Mutating a nanobody against a NERD domain-containing protein

A glutamate on a helix of the target, a NERD domain-containing protein from Heimdallarchaeum, lay between arginines of the starting nanobody and against one of its phenylalanines. All structures and binding effects described here were predicted by computation, and none is an experimental finding.

Target sequence: MEIDKVSKFILNRLKNGLTNESNLLHELNKAKLNTILMKSNMSIERFYSDVIFTEKERGSLLCNLLFHCSNPDLVLNNINWKDFEIIVSSAFDYSGYSTLHNYRIKTENKSNIEIDVIAFKFPFLFLIDCKYHKKSPPSYYSKAAVLQKKRLDYLIEVFPEIYSDLITRLGLPVRNVVKLIALVVSWKNVPIKISDGVPIVPLFKLSSFLKEIDEFEDEIYKFSFSISYSTSAIS

Starting nanobody: DVQLQASGGGSVQAGGSLRLSCVASQNISDFKFMGWYRQVPGSQRERVALIRGGFTSYAGSVEGRFTISRDNAKNSIYLQMNNLKPEDSAVYYCRAAGYNDYWGQGTQVTVSS

The two are predicted to dock like this:
């Protein structure tokens, strides 16, 4: 099965810029291209410009491409693991979450822990591990869940040290309870599973999982933080 | 040489309350954070509650029922445990984390149905 022409055109723009595309322009469904650009909050002028896209623009385009193309598996064969992380970040953003990609937790002991995506929408702060590979799913994903739970356990201990940074960068509340949850997002479209309290959610089921999280909440390993600051301490 | 002495454990019926205390041999403001952990025989020690400055945090299983607090003048932290359940039965350890980690010797909590 061959990748559709709008997808090929967008992917070529993201890889190489717009240099020589005359043979694709004649056969292009411009209405479909304009729909994807509109959903990505990108003007046609911006898309055709010689300007390098930001990571957010790239993620938004790729996310909307995947959700609106005829064969998303073929699109994914043309992206790398870094692109999958920014697609997941954009999917959270479209669900109303503030996100950070490639968040690094630095400590005094020189241990650096990196979180692929961290996402916040009151009351949930998700620590997301992004699993792009199409390998055998049971042991691969359960191992990923164990590792992500360990990253959450570390973040719980250092949370007060990074809290003000997260307020600034993610908009965390100063006075409300925040629930910290580890999450694995996979490409492979498997049923949603909770492994050792960690949800494993395919990308295409992420929006429904987030809308229905109350149905899973009792099964999810989480840690809640309460902050007892006065409003005058917020500046 | 920092010492932590945990106390206040005991036996109660389900729905009852207990208050645990942990007294440190030095000023508790010198630590990064302090907290309570619990362990059932044959299981790993699990985090229950942490306190650092104005921040408190709790495992989901105890939120709304347990309250961690501290009294700097007494070099002590406390765990108020309300509406206790048989699942809360464990040895409870206090921890003080800083440059080094220090653990109390534990206090047994037993909740009967």

Residues are numbered sequentially along each chain, without an antibody numbering scheme. The glutamate, target E157, formed salt bridges with binder R47 and R95 and touched binder F33. Nearby, binder G54, T56, Y58 and G60 made backbone hydrogen bonds with target S228, S226, S224 and K222, along a strand and its flanking loops. Each candidate carried one mutation and was compared with the parent, the best design up to that point.

1. F33A removed the CDR1 ring that rested against target E157. The mutation was predicted to diminish binding, and the starting design remained the parent. The candidate could not be placed reliably on the target, so its contacts were unknown. The ring may have supported the interface by covering the methylene groups of the glutamate.

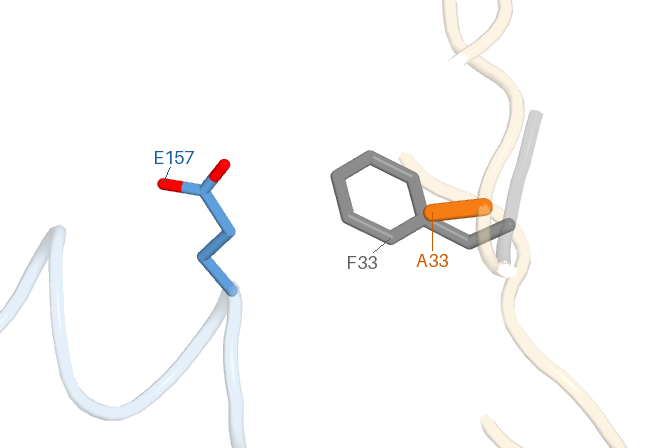
F33A is shown with target E157, with the old side chain in gray, the new one in orange and the target in blue. The close-ups each come from a single predicted structure, whose polar contacts are dashed; the discussion ignores those that don't recur across predictions.

2. R52Y replaced a CDR2 arginine that lay against target P160 and E161 and formed a salt bridge with the latter. The result was a large predicted gain, and this candidate became the parent. The tyrosine donated a hydrogen bond to the backbone of target I156 and packed against target E157, P160 and F225, while binder S57 lost touch with target F223. A rigid ring bridging helix and strand, anchored by its hydroxyl, was probably worth more than the salt bridge it displaced.

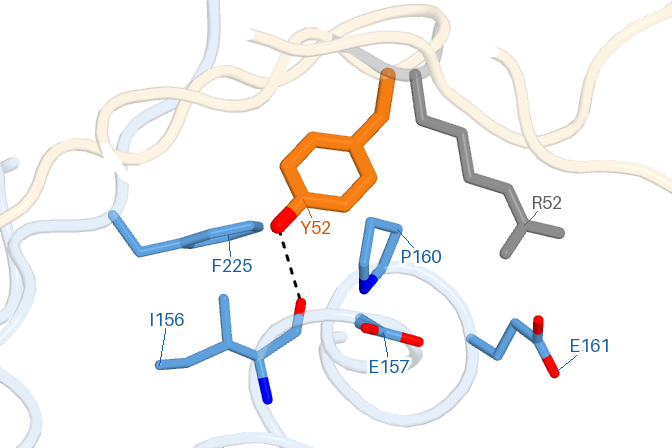
R52Y is shown with target I156, E157, P160, E161 and F225.

3. F55L put a branched aliphatic side chain in place of a CDR2 ring that contacted target P160, Y163, F225 and I227. The candidate ranked far lower and was discarded. Leucine still reached target Y163 and I227 but not P160 or F225, and binder R47 no longer packed against target D153. Although hydrophobic, leucine may have had the wrong shape to let the loop settle against the strand.

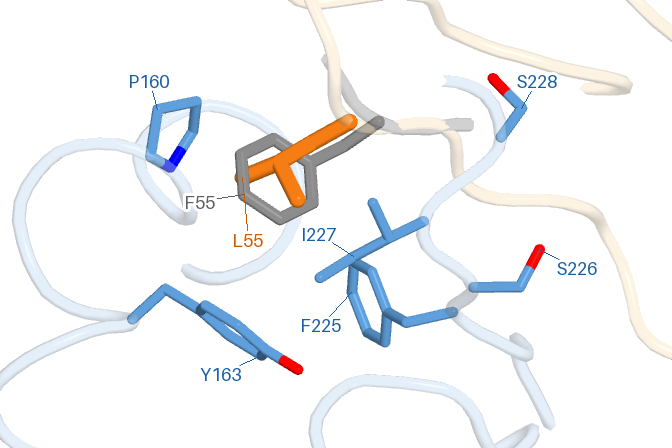
F55L is shown with target P160, Y163, F225, S226, I227 and S228.

4. F55A cut the same ring, with its contacts to target P160, Y163, F225 and I227, down to a methyl group. This was predicted to boost binding, and the R52Y/F55A design became the parent. Alanine touched only target F225 and I227, but binder R47 gained packing against target E157, as did binder S57 against target I156. The small residue may have allowed a closer fit nearby. Size alone did not explain the order of the variants, although alanine and phenylalanine both kept the contact with target F225 that leucine lost.

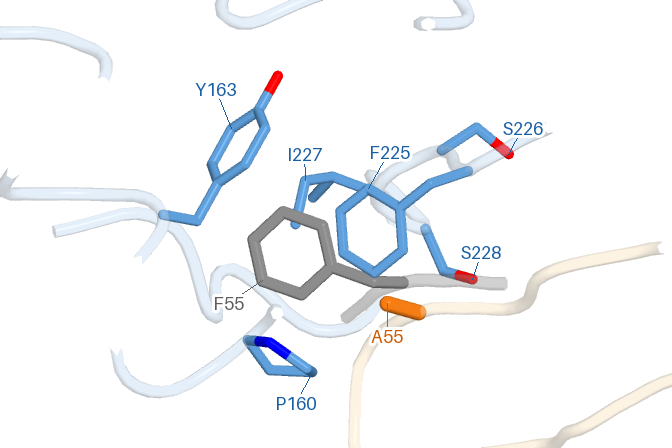
F55A is shown with target P160, Y163, F225, S226, I227 and S228.

5. Y52H substituted a smaller ring for the tyrosine, which hydrogen-bonded to the backbone of target I156 and lay against target P160 and F225. A large predicted loss followed, so the tyrosine stayed. Histidine retained only the contact with target P160. Binder R47 and L50 lost their packing on target E157, and binder S57 shifted from target I156 to F223. Histidine was probably too short to span the same gap, loosening its neighbors as well.

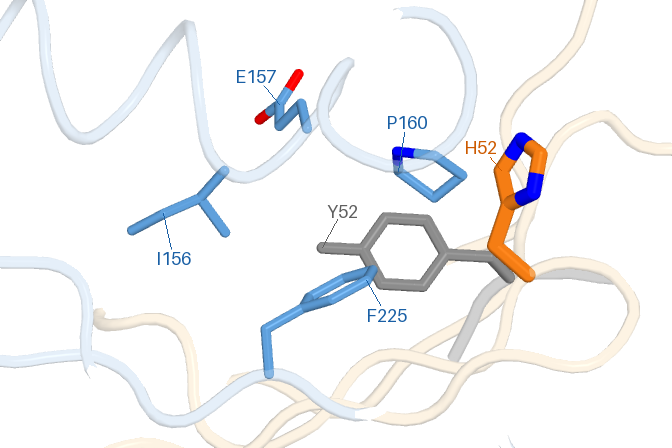
Y52H is shown with target I156, E157, P160 and F225.

6. Y58F removed the hydroxyl from a CDR2 residue whose backbone paired with that of target S224. Predicted binding was essentially unchanged, and the parent was kept. The backbone hydrogen bond survived, while packing against target E157 was gained by binder Y52 and lost by binder R47. Because position 58 engaged the target through its main chain, the hydroxyl apparently mattered little.

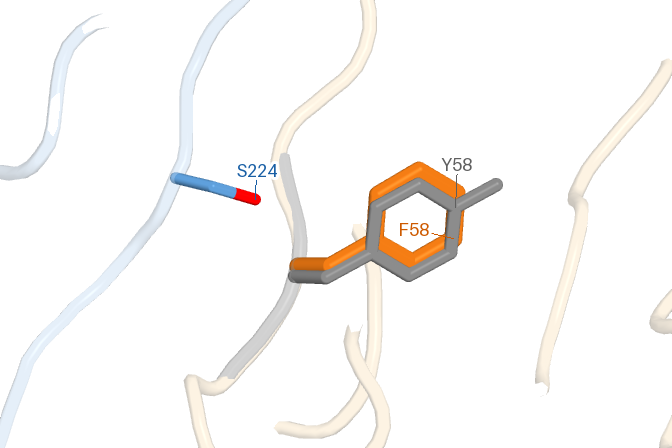
Y58F is shown with target S224.

7. K32R exchanged one positive side chain for another in CDR1, where the parent's lysine only grazed target N109 and E161. The candidate ranked about level with the parent and was not adopted. Arginine formed a salt bridge with target E161. Such a pair may have offered little net benefit, since charged groups must shed favorable contacts with water in order to meet.

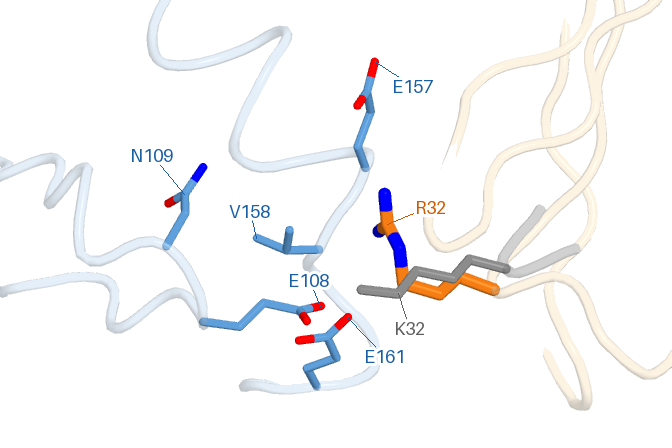
K32R is shown with target E108, N109, E157, V158 and E161.

8. Y52S kept a hydroxyl but removed the ring that held it by the backbone of target I156 and packed against target P160 and F225. It was predicted to diminish binding sharply, and the parent stood. No dependable binding orientation emerged. Serine presumably could neither reach the backbone acceptor nor fill the space left by the ring.

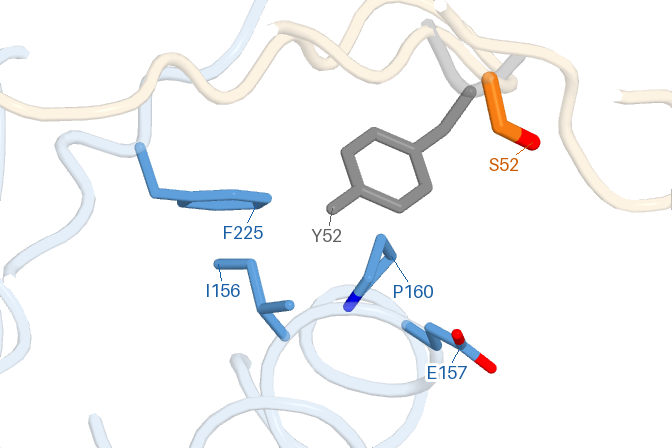
Y52S, laid onto the parent's pose, is shown with target I156, E157, P160 and F225.

9. Y52N offered an amide in place of the tyrosine's contacts with target I156, P160 and F225. This candidate ranked far below the parent and was set aside. Its position on the target was also uncertain. Asparagine can donate hydrogen bonds, but it likely lacked the reach and nonpolar surface suited to this site.

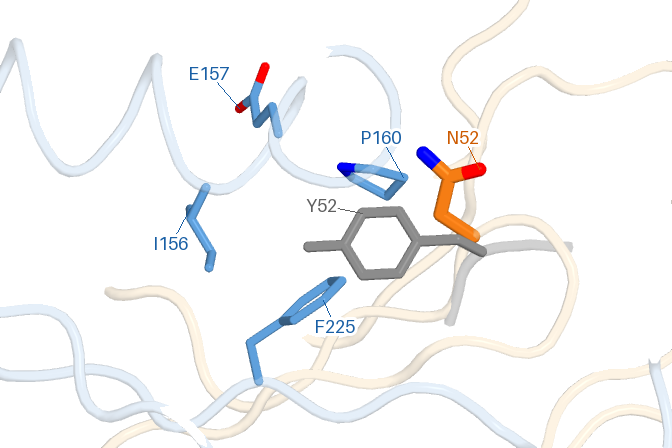
Y52N, laid onto the parent's pose, is shown with target I156, E157, P160 and F225.

10. F33S placed a small polar residue where the CDR1 ring met target E157. The outcome was a predicted loss, and the phenylalanine was retained. Serine made no lasting contact with the target, although binder Y37 gained a hydrogen bond to target E157. Together with F33A, this suggested that the ring supplied packing that small side chains could not, and that the new hydrogen bond was insufficient compensation.

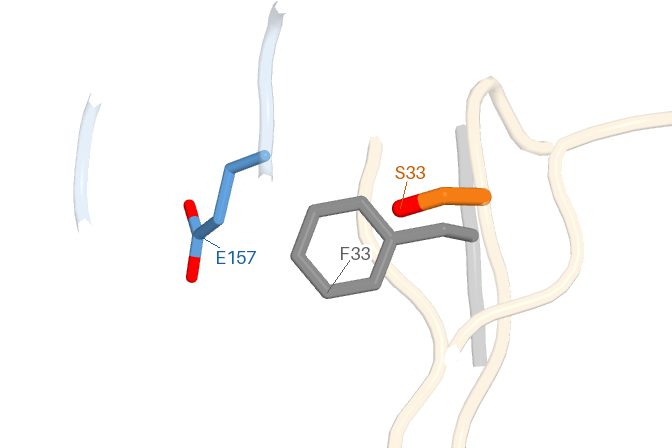
F33S is shown with target E157.

11. Y99R introduced a positive charge at a CDR3 position that had no persistent contact with the target. The candidate ranked higher, making R52Y/F55A/Y99R the parent. The arginine made no persistent contact either, so direct interactions did not explain the predicted gain. Long-range attraction to the acidic site or a change in loop conformation was possible, but neither was established.

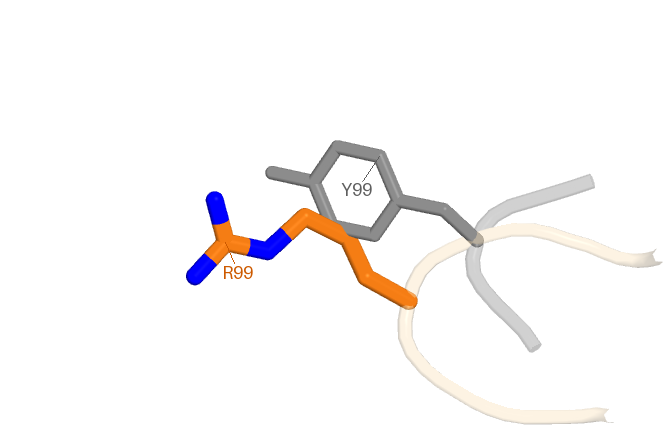
Y99R is shown with no target residue close enough to be drawn.

12. L50F enlarged a CDR2 side chain that lay against target E157. The change brought a large predicted loss and was not carried forward. The candidate had no well-defined placement on the target. The larger, rigid ring may have crowded the glutamate or the binder side chains gathered around it.

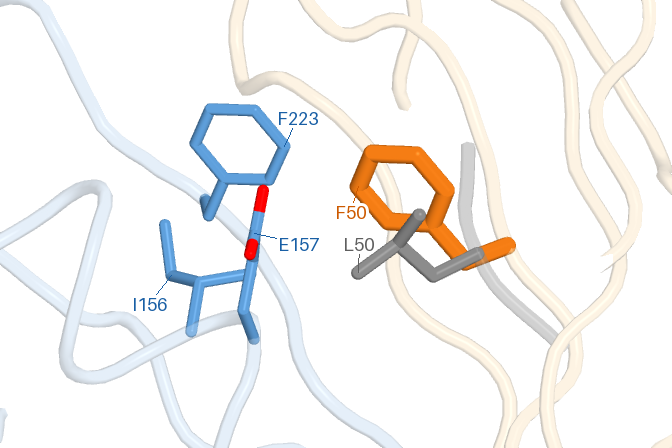
L50F is shown with target I156, E157 and F223.

13. R95Y replaced the CDR3 arginine that formed a salt bridge with target E157. The candidate ranked lower, leaving the parent in place. The tyrosine did not engage the target consistently, and a salt bridge between binder K32 and target E161, present in this parent, also disappeared. A neutral ring probably could not replace the positive charge beside the glutamate.

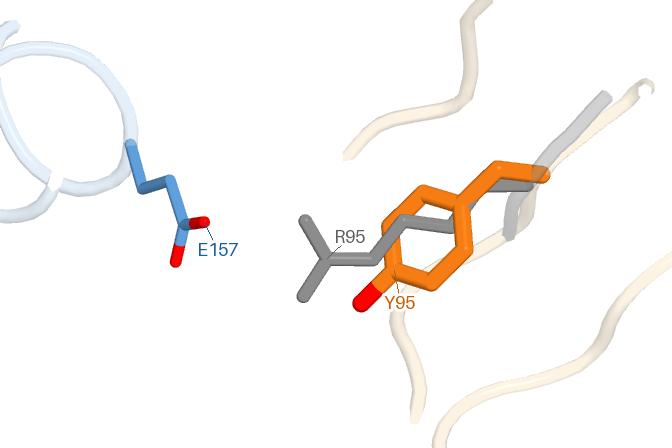
R95Y is shown with target E157.

14. G53H added a side chain at a CDR2 glycine that had no regular contact with the target. There was no appreciable change in predicted binding, and the glycine was kept. Histidine likewise stayed clear of the target, while binder R47 lost its packing against target E157. The position apparently had room for a ring but offered it no partner.

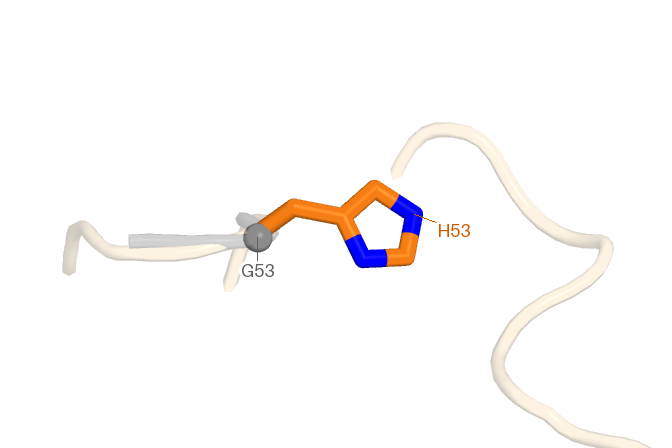
G53H is shown with no target residue close enough to be drawn.

15. Y52I put a branched hydrocarbon in place of the tyrosine that bonded to the backbone of target I156 and contacted target P160 and F225. It was predicted to diminish binding greatly, and the parent was retained. The modelled arrangement was too uncertain to assign contacts. Hydrophobicity alone seemed insufficient, as isoleucine had neither the tyrosine's length and flat face nor its hydroxyl.

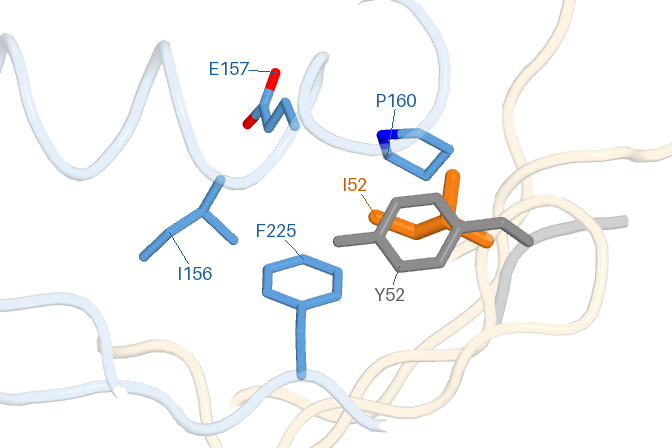
Y52I is shown with target I156, E157, P160 and F225.

The best design overall was R52Y/F55A/Y99R, which ranked far higher than the starting nanobody and had a confidently predicted interface.

Final nanobody: DVQLQASGGGSVQAGGSLRLSCVASQNISDFKFMGWYRQVPGSQRERVALIYGGATSYAGSVEGRFTISRDNAKNSIYLQMNNLKPEDSAVYYCRAAGRNDYWGQGTQVTVSS

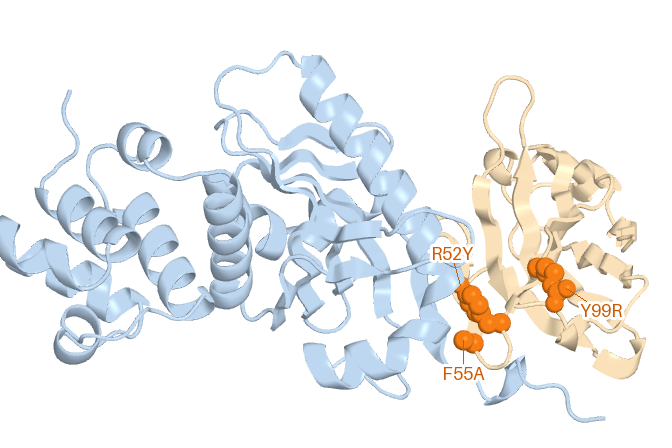
The whole final complex is shown with the target in pale blue, the binder in pale orange and the side chains that differ from the start as orange spheres.

The predictions favored a binder that paired its backbone with the target strand while fitting side chains against the neighboring helix. Binder G54, T56, Y58 and G60 supplied that pairing, and position 58 accepted either tyrosine or phenylalanine. The clearest preference was for tyrosine at binder position 52, with its ring against target P160 and F225 and its hydroxyl at the backbone of target I156. Arginine, histidine, serine, asparagine and isoleucine all fared far worse there. At binder position 55, facing target F225 and I227, alanine was preferred to phenylalanine, and leucine was strongly disfavored.

Around target E157, the predictions favored an aromatic ring at binder position 33, leucine at 50 and a positive charge at 95. They argued against shrinking the first, enlarging the second to phenylalanine or replacing the third with tyrosine. Binder R47 also formed salt bridges with target D153 and E157, although it was never mutated. Lysine and arginine served about equally at binder position 32, and arginine was favored over tyrosine at 99 for reasons the contacts did not reveal.